# Nanobody substitutions against ribosomal protein uS17c

The target was small ribosomal subunit protein uS17c from Ochrophyta.

Target sequence: MAKKQRIGVVVSDKAEKTVTVAIKIRYQHPKYLKTLTKIKKYLVHDENSSSKIGDIILIEETAPISKRKYWKIKEIISIYQELK

Starting nanobody, numbered sequentially along the chain: DVQLVESGGGLVQPGGSLRLSCAASGRIFSNRLMGWFRQAPGKEREFVVAITRRGYTADAVSLEGRFTISRDNAKNTVYLQINSLRPEDTAVYYCASPGPYNRRVEDIEELFAYWGQGTLVTVSS

Backbone model:
Amino acid sequence: MAKKQRIGVVVSDKAEKTVTVAIKIRYQHPKYLKTLTKIKKYLVHDENSSSKIGDIILIEETAPISKRKYWKIKEIISIYQELK
Amino acid sequence: DVQLVESGGGLVQPGGSLRLSCAASGRIFSNRLMGWFRQAPGKEREFVVAITRRGYTADAVSLEGRFTISRDNAKNTVYLQINSLRPEDTAVYYCASPGPYNRRVEDIEELFAYWGQGTLVTVSS
């Protein structure tokens, strides 16, 4: 399989060269066959500190950069801009 | 002035394949993110797959492997190839495009503001 790719929303940008990206996952409860949702958060390497809270980014699975960080930014899809 | 028109739906037997098309007209920003969603009877509309301007794709995590999105930017057209169709894939399939991003969202599904009328895919049981 090729490297996994995900699209999500940046929800934290406070750490150096790292952002946290939230992704909603829909799944069916294996016992009750009911559709459920959960938010999964990913630690994503941002070498150039190029993304901010609210940005929509595509992330790609990569070799572990640290124990909990094995995703990197592949494309910044939308930059949040507040209209006046 | 933004229009999305899906086509290619129909009745298909289990194990079959369909290719859906989405023609974008007007001044939509189809060179950004484009997505496919579906809504089965009695269920909420759900994200299926998206494709970025650069052609990178991201499936809904639960649906990986059977849905392939592609785009032809010269024709402002997005395609969805659905393989190994199952009865649970019966749904109205919608092509969608983001609107202006001027309100923070909690998930990417909230970005999509322009919707087609949908095309029905029925998988016989």
């Amino acid at each position: 399989m090729a490297k996994k790719q995900r699209i999500g929303v940046v929800v934290s940008d406070k750490a150096e060269k790292t952002v946290t990206v939230a992704i909603k996952i829909r799944y069916q409860h294996p016992k009750y066959l009911k559709t459920l949702t959960k938010i999964k958060k990913y630690l994503v390497h941002d070498e150039n500190s190029s993304s901010k809270i609210g940005d929509i980014i595509l992330i790609e699975e990569t070799a572990p950069i640290s124990k909990r960080k094995y995703w990197k930014i592949k494309e910044i899809i939308s930059i949040y801009q507040e209209l006046k | 002035d933004v229009q999305l028109v899906e086509s290619g739906g129909g009745l298909v037997q289990p194990g079959g394949s369909l290719r859906l098309s989405c023609a974008a007209s007007g001044r939509i920003f189809s060179n950004r993110l484009m997505g496919w969603f579906r809504q089965a009877p009695g269920k909420e509309r759900e994200f299926v797959v998206a494709i970025t301007r650069r052609g990178y794709t991201a499936d809904a995590v639960s649906l990986e492997g059977r849905f392939t999105i592609s785009r032809d930017n010269a024709k402002n057209t997005v395609y969805l190839q659905i393989n190994s169709l199952r009865p649970e894939d019966t749904a109205v399939y919608y092509c969608a495009s983001p609107g202006p991003y001027n309100r923070r969202v909690e998930d990417i599904e909230e970005l999509f503001a322009y919707w087609g009328q949908g095309t029905l895919v029925t998988v016989s049981s």

All structures and effects on binding were a prediction model's presumably reasonable guesses, and none was measured.

## CDR3 and its neighbouring loops

Round 1 combined R32L, Y101H and R104T in the starting binder and was predicted to be harmful. Binder Tyr101 had rested against target Gly54, Ile56, Ser78, Ile79 and Tyr80. Histidine kept its hydrogen bond to the Gly54 backbone but packed only against Tyr80, while Thr104 lost the arginine's contact with that ring. Position 32 had no lasting contact either way. Thinner packing may have mattered, but no single substitution could be blamed.

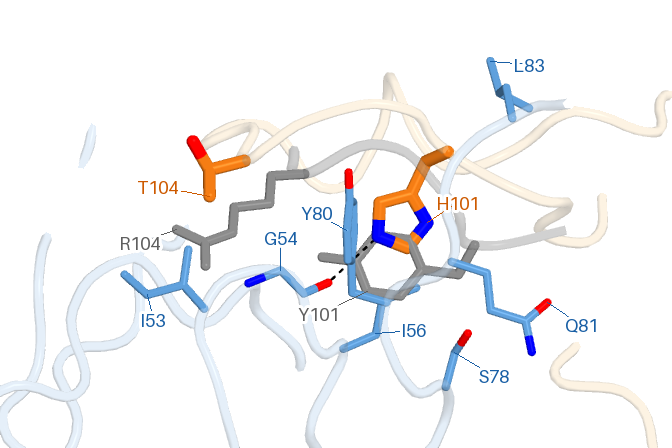
Y101H and R104T near target Gly54, Ile56, Ser78 and Tyr80, with the old binder laid onto the new pose (old side chains gray, new ones orange, target residues blue). Throughout, dashed lines are the polar contacts of just the one model drawn; the text counts only contacts that most of the models share.

Round 2 made R32T, A58G and R104N, and the modelled interaction got weaker. Binder Ala58 had lain against target Arg6 and Ile7, and Arg104 against Tyr80. The variant could not be placed reliably on the target, so its contacts offered no explanation. The starting design remained the parent sequence.

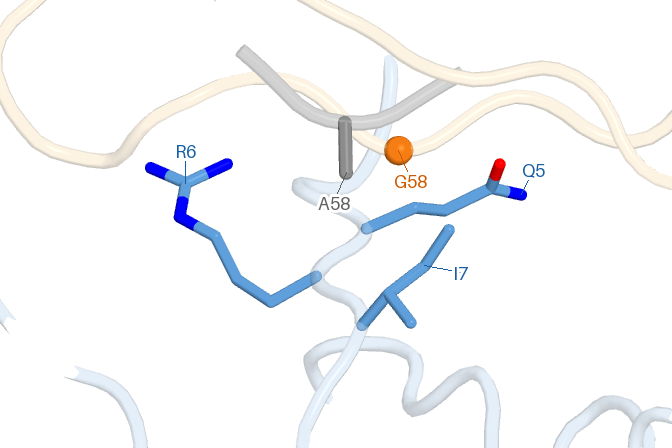
A58G beside target Gln5, Arg6 and Ile7.

In round 3, P98M was expected to enhance affinity. The proline had made no consistent contact, whereas the longer, flexible methionine reached target Ile77, a suitable hydrophobic partner. Binder Leu33 also gained target Ile7, and Asn102 formed hydrogen bonds to the Gly54 and Ser78 backbones, although Ile108 left Gly8. The benefit could have come from the new packing or from a resettled loop. P98M entered the parent sequence.

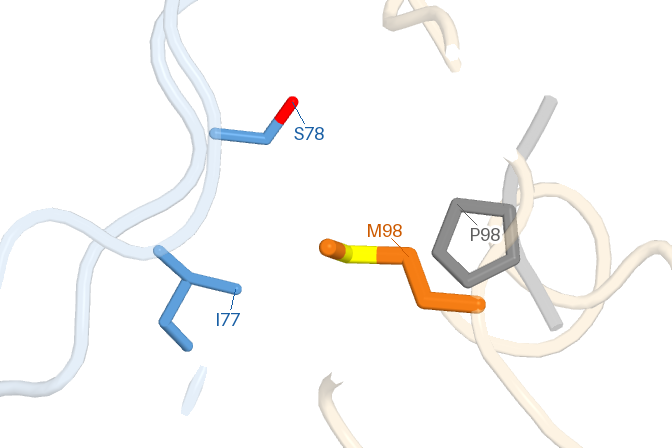
P98M with target Ile77 and Ser78.

Round 4 tried E106Y, which left predicted affinity about the same. Binder Glu106's salt bridge with target Lys24 gave way to tyrosine packing against Val9 and Val11. Binder Tyr101 gained contacts with Gly54 and Ile56, while Met98 lost Ile77 and Asn102 lost its bonds to Gly54 and Ser78. Gains and losses apparently balanced, and the substitution was not kept.

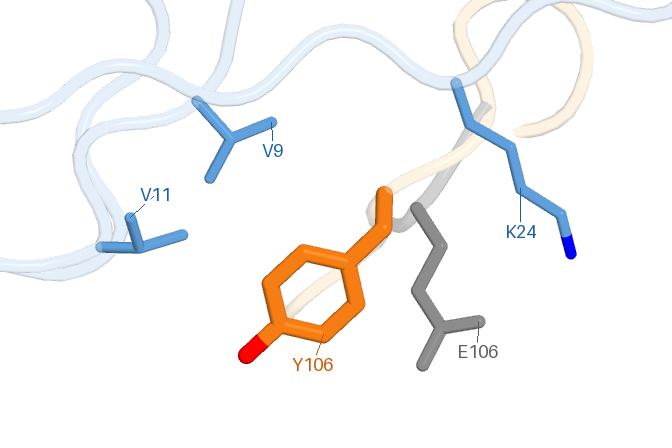
E106Y with target Val9, Val11 and Lys24.

The round 5 variant, with Y56A, R103S and E106D, was inferior by the score. Binder Tyr56 had spanned target Leu58, Lys74 and Glu75, but alanine reached only Leu58. Ser103 merely brushed target Leu83, where arginine had packed, and the shorter Asp106 lost the salt bridge to Lys24. Each substitution shortened a contacting side chain, so any could have contributed.

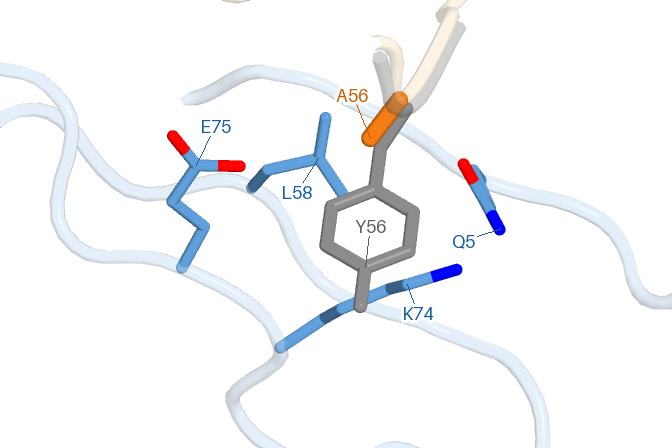
Y56A among target Gln5, Leu58, Lys74 and Glu75.

N102D, in round 6, was predicted to be harmless but brought no gain. Binder Asn102 had hydrogen-bonded to the backbones of target Gly54, Ser78 and Gln81 and nestled among their neighbours. Aspartate, whose charged side chain cannot donate a hydrogen bond, only grazed Tyr80. Binder Tyr101 picked up the Gly54 bond and packing against Ile56 and Ser78, which may have compensated. The parent sequence kept asparagine.

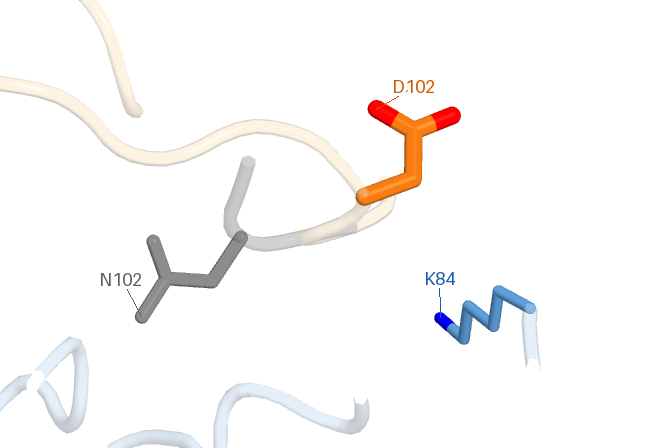
N102D with target Lys84, the old binder laid onto the new pose.

## CDR2 and CDR3 along the target's strands

Round 7 brought together Y56N, A58G and D107H, and the modelled interaction got stronger. Binder Asn56 retained the tyrosine's contacts with target Leu58 and Lys74 and formed a hydrogen bond to Glu75, a natural pairing of amide and carboxylate. Gly58 largely gave up the alanine's packing against target Arg6 and Ile7. His107 stayed against target Lys24 but lost the aspartate's salt bridge to Arg26.

Elsewhere, the binder's framework Glu46 paired with Arg26, and its Asp59 made a backbone-to-backbone hydrogen bond with target Gln5, while Met98 lost Ile77. The new polar contacts plausibly outweighed the losses, though the credit could not be divided. All three substitutions joined P98M in the parent sequence.

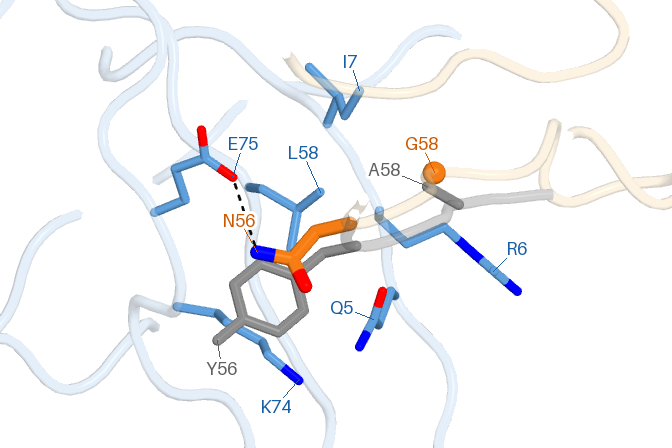
Y56N and A58G with target Gln5, Arg6, Ile7, Leu58, Lys74 and Glu75.

Round 8 introduced D59S, N102P and R103H, which were expected to reduce affinity greatly. Binder Ser59 preserved the backbone bond to target Gln5, and position 103 stayed at the fringe of Tyr80. Pro102 lost the asparagine's contact with target Leu83. Binder Tyr101's bond to Gly54 and Glu46's salt bridge to Arg26 also disappeared. Proline restricts the backbone and might have disturbed CDR3, but it was not tested alone.

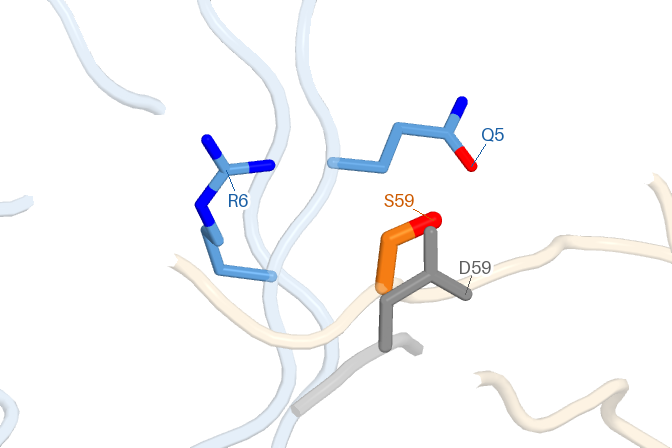
D59S beside target Gln5 and Arg6.

With R54Y in round 9, the design was inferior by the score. Both side chains lay against target Glu75. Binder Glu64 gained a salt bridge with target Lys4, while Ile108 lost Gly8. Removing a positive charge near Glu75 may have been costly, although Arg54 had formed no salt bridge there and the contacts gave no clear answer.

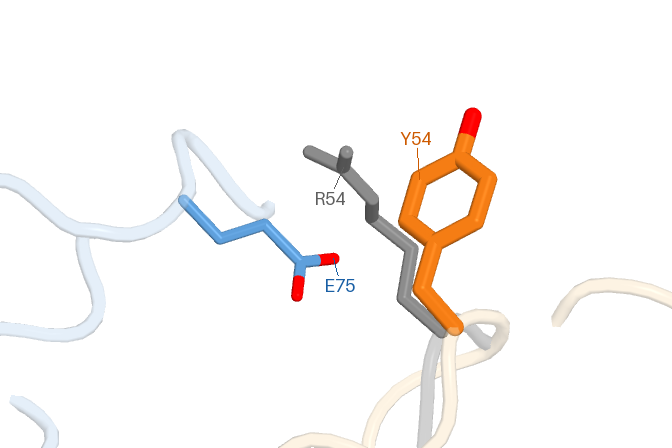
R54Y next to target Glu75.

Round 10 combined T57Y, Y101F and R103L and was predicted to be very harmful. Binder Phe101, lacking the tyrosine hydroxyl, held neither the hydrogen bond to target Gly54 nor the surrounding packing. Tyr57 kept a backbone bond to target Gln5, and Leu103 reached Leu83. Binder Asp59 traded its Gln5 bond for a salt bridge with Arg6. Losing the polar anchor at position 101 was a plausible cause, though the accompanying substitutions left this uncertain.

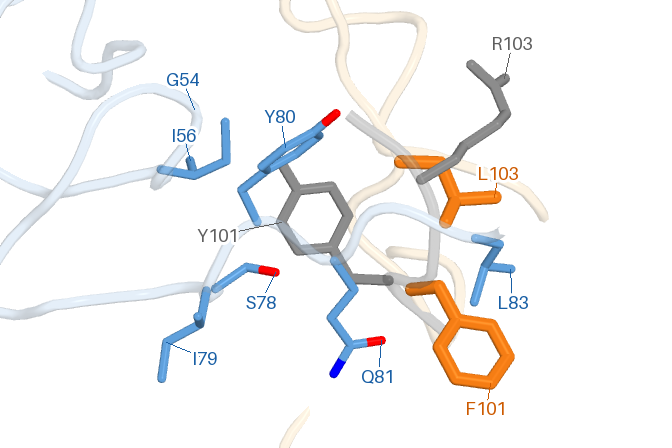
Y101F and R103L with target Gly54, Ile56, Ser78 to Gln81, and Leu83.

In round 11, T57S left the modelled interaction essentially unchanged. Binder Thr57 had made a backbone hydrogen bond to target Gln5, whereas serine only skimmed Gln5 and Leu58. A new salt bridge from binder Glu44 to target Arg26 may have offset the loss. Threonine stayed in the parent sequence.

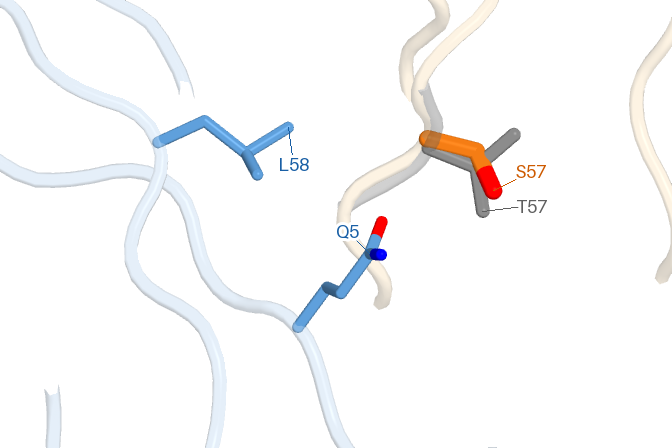
T57S near target Gln5 and Leu58.

## The patch around target Gly54 and Tyr80

Round 12 made R53K, R104D and E106S, and the modelled interaction became much weaker. Binder positions 53 and 106 had only marginal contacts before and after. Arg104 had lain against target Ile53 and Tyr80, and aspartate replaced that packing with a hydrogen bond to Tyr80. Binder Tyr101 lost its Gly54 bond and its contacts with Ile56 and Ile79, although Asn102 took up a bond to Gly54. Poorer coverage of these hydrophobic residues was a possible cause, without implicating any substitution alone.

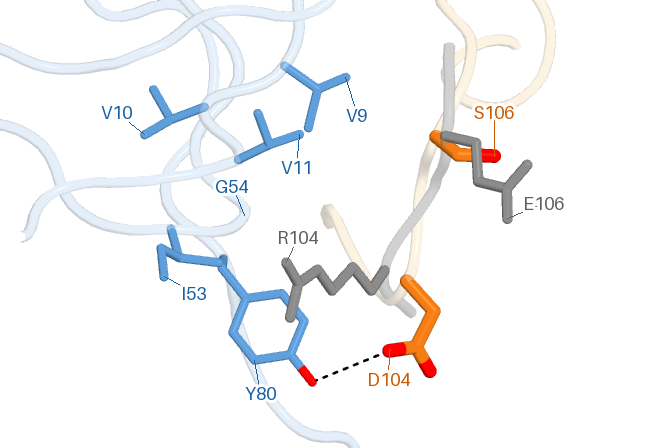
R104D and E106S with target Val9 to Val11, Ile53, Gly54 and Tyr80.

Round 13 tested Y101H by itself, and it was predicted to be harmless. Binder His101 kept the bond to the target Gly54 backbone and the packing against Ile56, Ser78, Ile79 and Tyr80. It added contact with Asp55, a hydrogen bond to Ser78 and a backbone bond with Gln81. Like tyrosine, histidine offers a flat ring and a hydrogen-bond donor, which probably suited this patch. The loss in round 1 therefore seemed to depend on the other substitutions or the earlier parent sequence. With no clear gain, Tyr101 was retained.

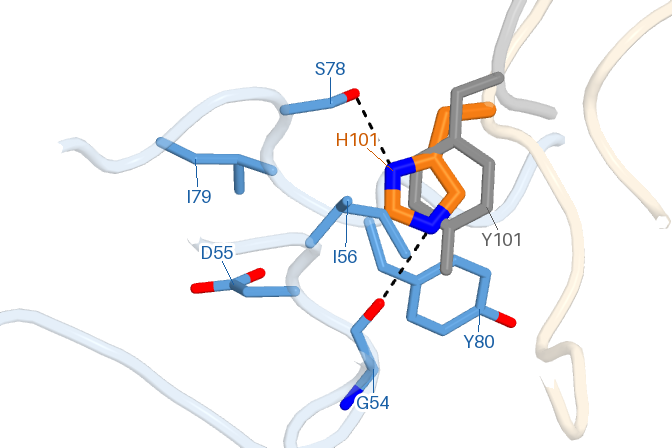
Y101H among target Gly54, Asp55, Ile56, Ser78, Ile79 and Tyr80.

## CDR2 beside target Glu75 and Ile7

N56D, in round 14, was expected to reduce affinity sharply. Binder Asn56 had hydrogen-bonded to target Glu75 and rested against Leu58 and Lys74. Aspartate formed a salt bridge with Lys74 but put its negative charge close to Glu75. Since the two side chains are nearly the same size, repulsion and the lost donor probably outweighed the new ion pair.

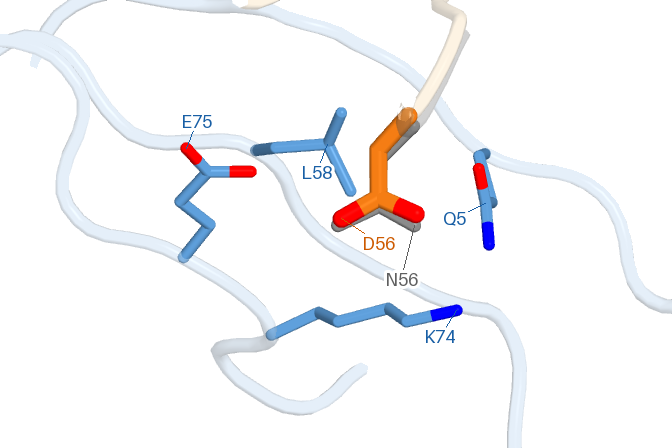
N56D with target Gln5, Leu58, Lys74 and Glu75.

Round 15 tried G58Q, which was far inferior by the score. Where glycine had scarcely met the target, glutamine packed against Arg6 and Ile7 and hydrogen-bonded to the Ile7 backbone. However, binder Leu33 lost target Ile77, and Glu46 lost Arg26, which paired with binder Glu109 instead. The larger side chain may have shifted the binder, gaining local contacts at the expense of the wider fit.

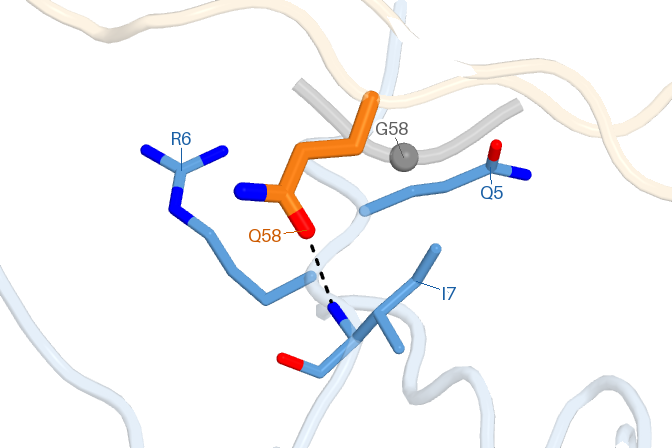
G58Q beside target Gln5, Arg6 and Ile7.

Round 16 made T52K, predicted to be severely harmful. Binder Thr52 had hydrogen-bonded to target Glu75 and fitted against both Glu75 and Ile77. The variant had no dependable placement, so its contacts were unknown. Lysine might have been too long for this site, despite a charge complementary to the glutamate.

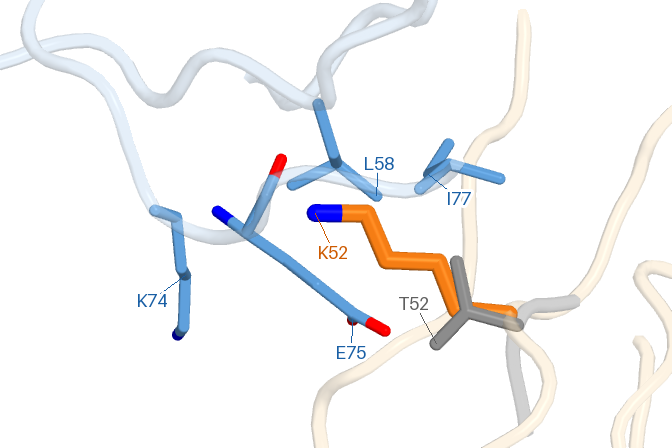
T52K with target Leu58, Lys74, Glu75 and Ile77, the variant laid onto the earlier design's pose.

## The whole interface

The best design was the parent sequence from round 7, carrying Y56N, A58G, P98M and D107H. It was far superior to the start by the score, and its interface was predicted with moderate confidence.

Final sequence: DVQLVESGGGLVQPGGSLRLSCAASGRIFSNRLMGWFRQAPGKEREFVVAITRRGNTGDAVSLEGRFTISRDNAKNTVYLQINSLRPEDTAVYYCASMGPYNRRVEHIEELFAYWGQGTLVTVSS

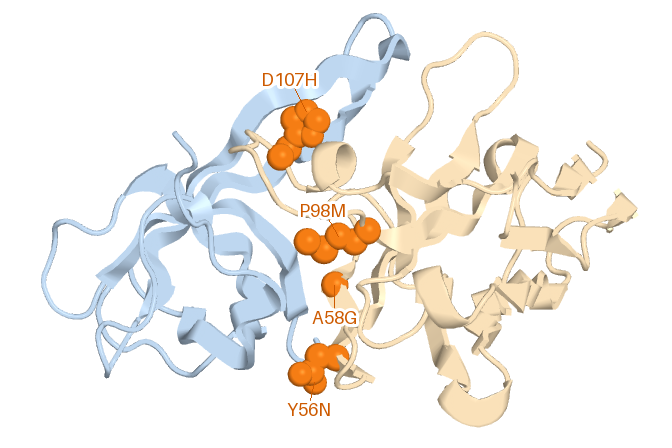
The final complex, with the target pale blue, the binder pale orange and the side chains that differ from the start as orange spheres.

In CDR2, the predictions favored compact, neutral hydrogen-bond donors facing target Glu75: binder Thr52 and Asn56, with Arg54 alongside. They also favored a small residue at position 58, between the backbone bonds that binder Thr57 and Asp59 made to target Gln5. Lysine at 52, aspartate at 56 and glutamine at 58 each carried a large predicted cost, and tyrosine at 54 a smaller one.

In CDR3, they favored a ring able to donate a hydrogen bond at position 101, tyrosine or histidine, reaching the target Gly54 backbone and covering Ile56 and Ser78 to Tyr80. Hydrophobic support came from binder Ile108 on target Ile7, Leu111 on Ile56 and, from CDR1, Leu33 on Ile77, while the long Arg104 covered Ile53 and Tyr80. Methionine was preferred to proline at 98, although its Ile77 contact did not persist. Phe101, Pro102 and Asp104 looked risky, but each appeared only in combination.

Target Lys24 and Arg26 were met by acidic partners, finally binder Glu109 and Glu46, though these pairings changed between variants. Overall, the predictions favored keeping the CDR2 and CDR3 patches seated together, and an added salt bridge or hydrogen bond was no guarantee of higher predicted affinity.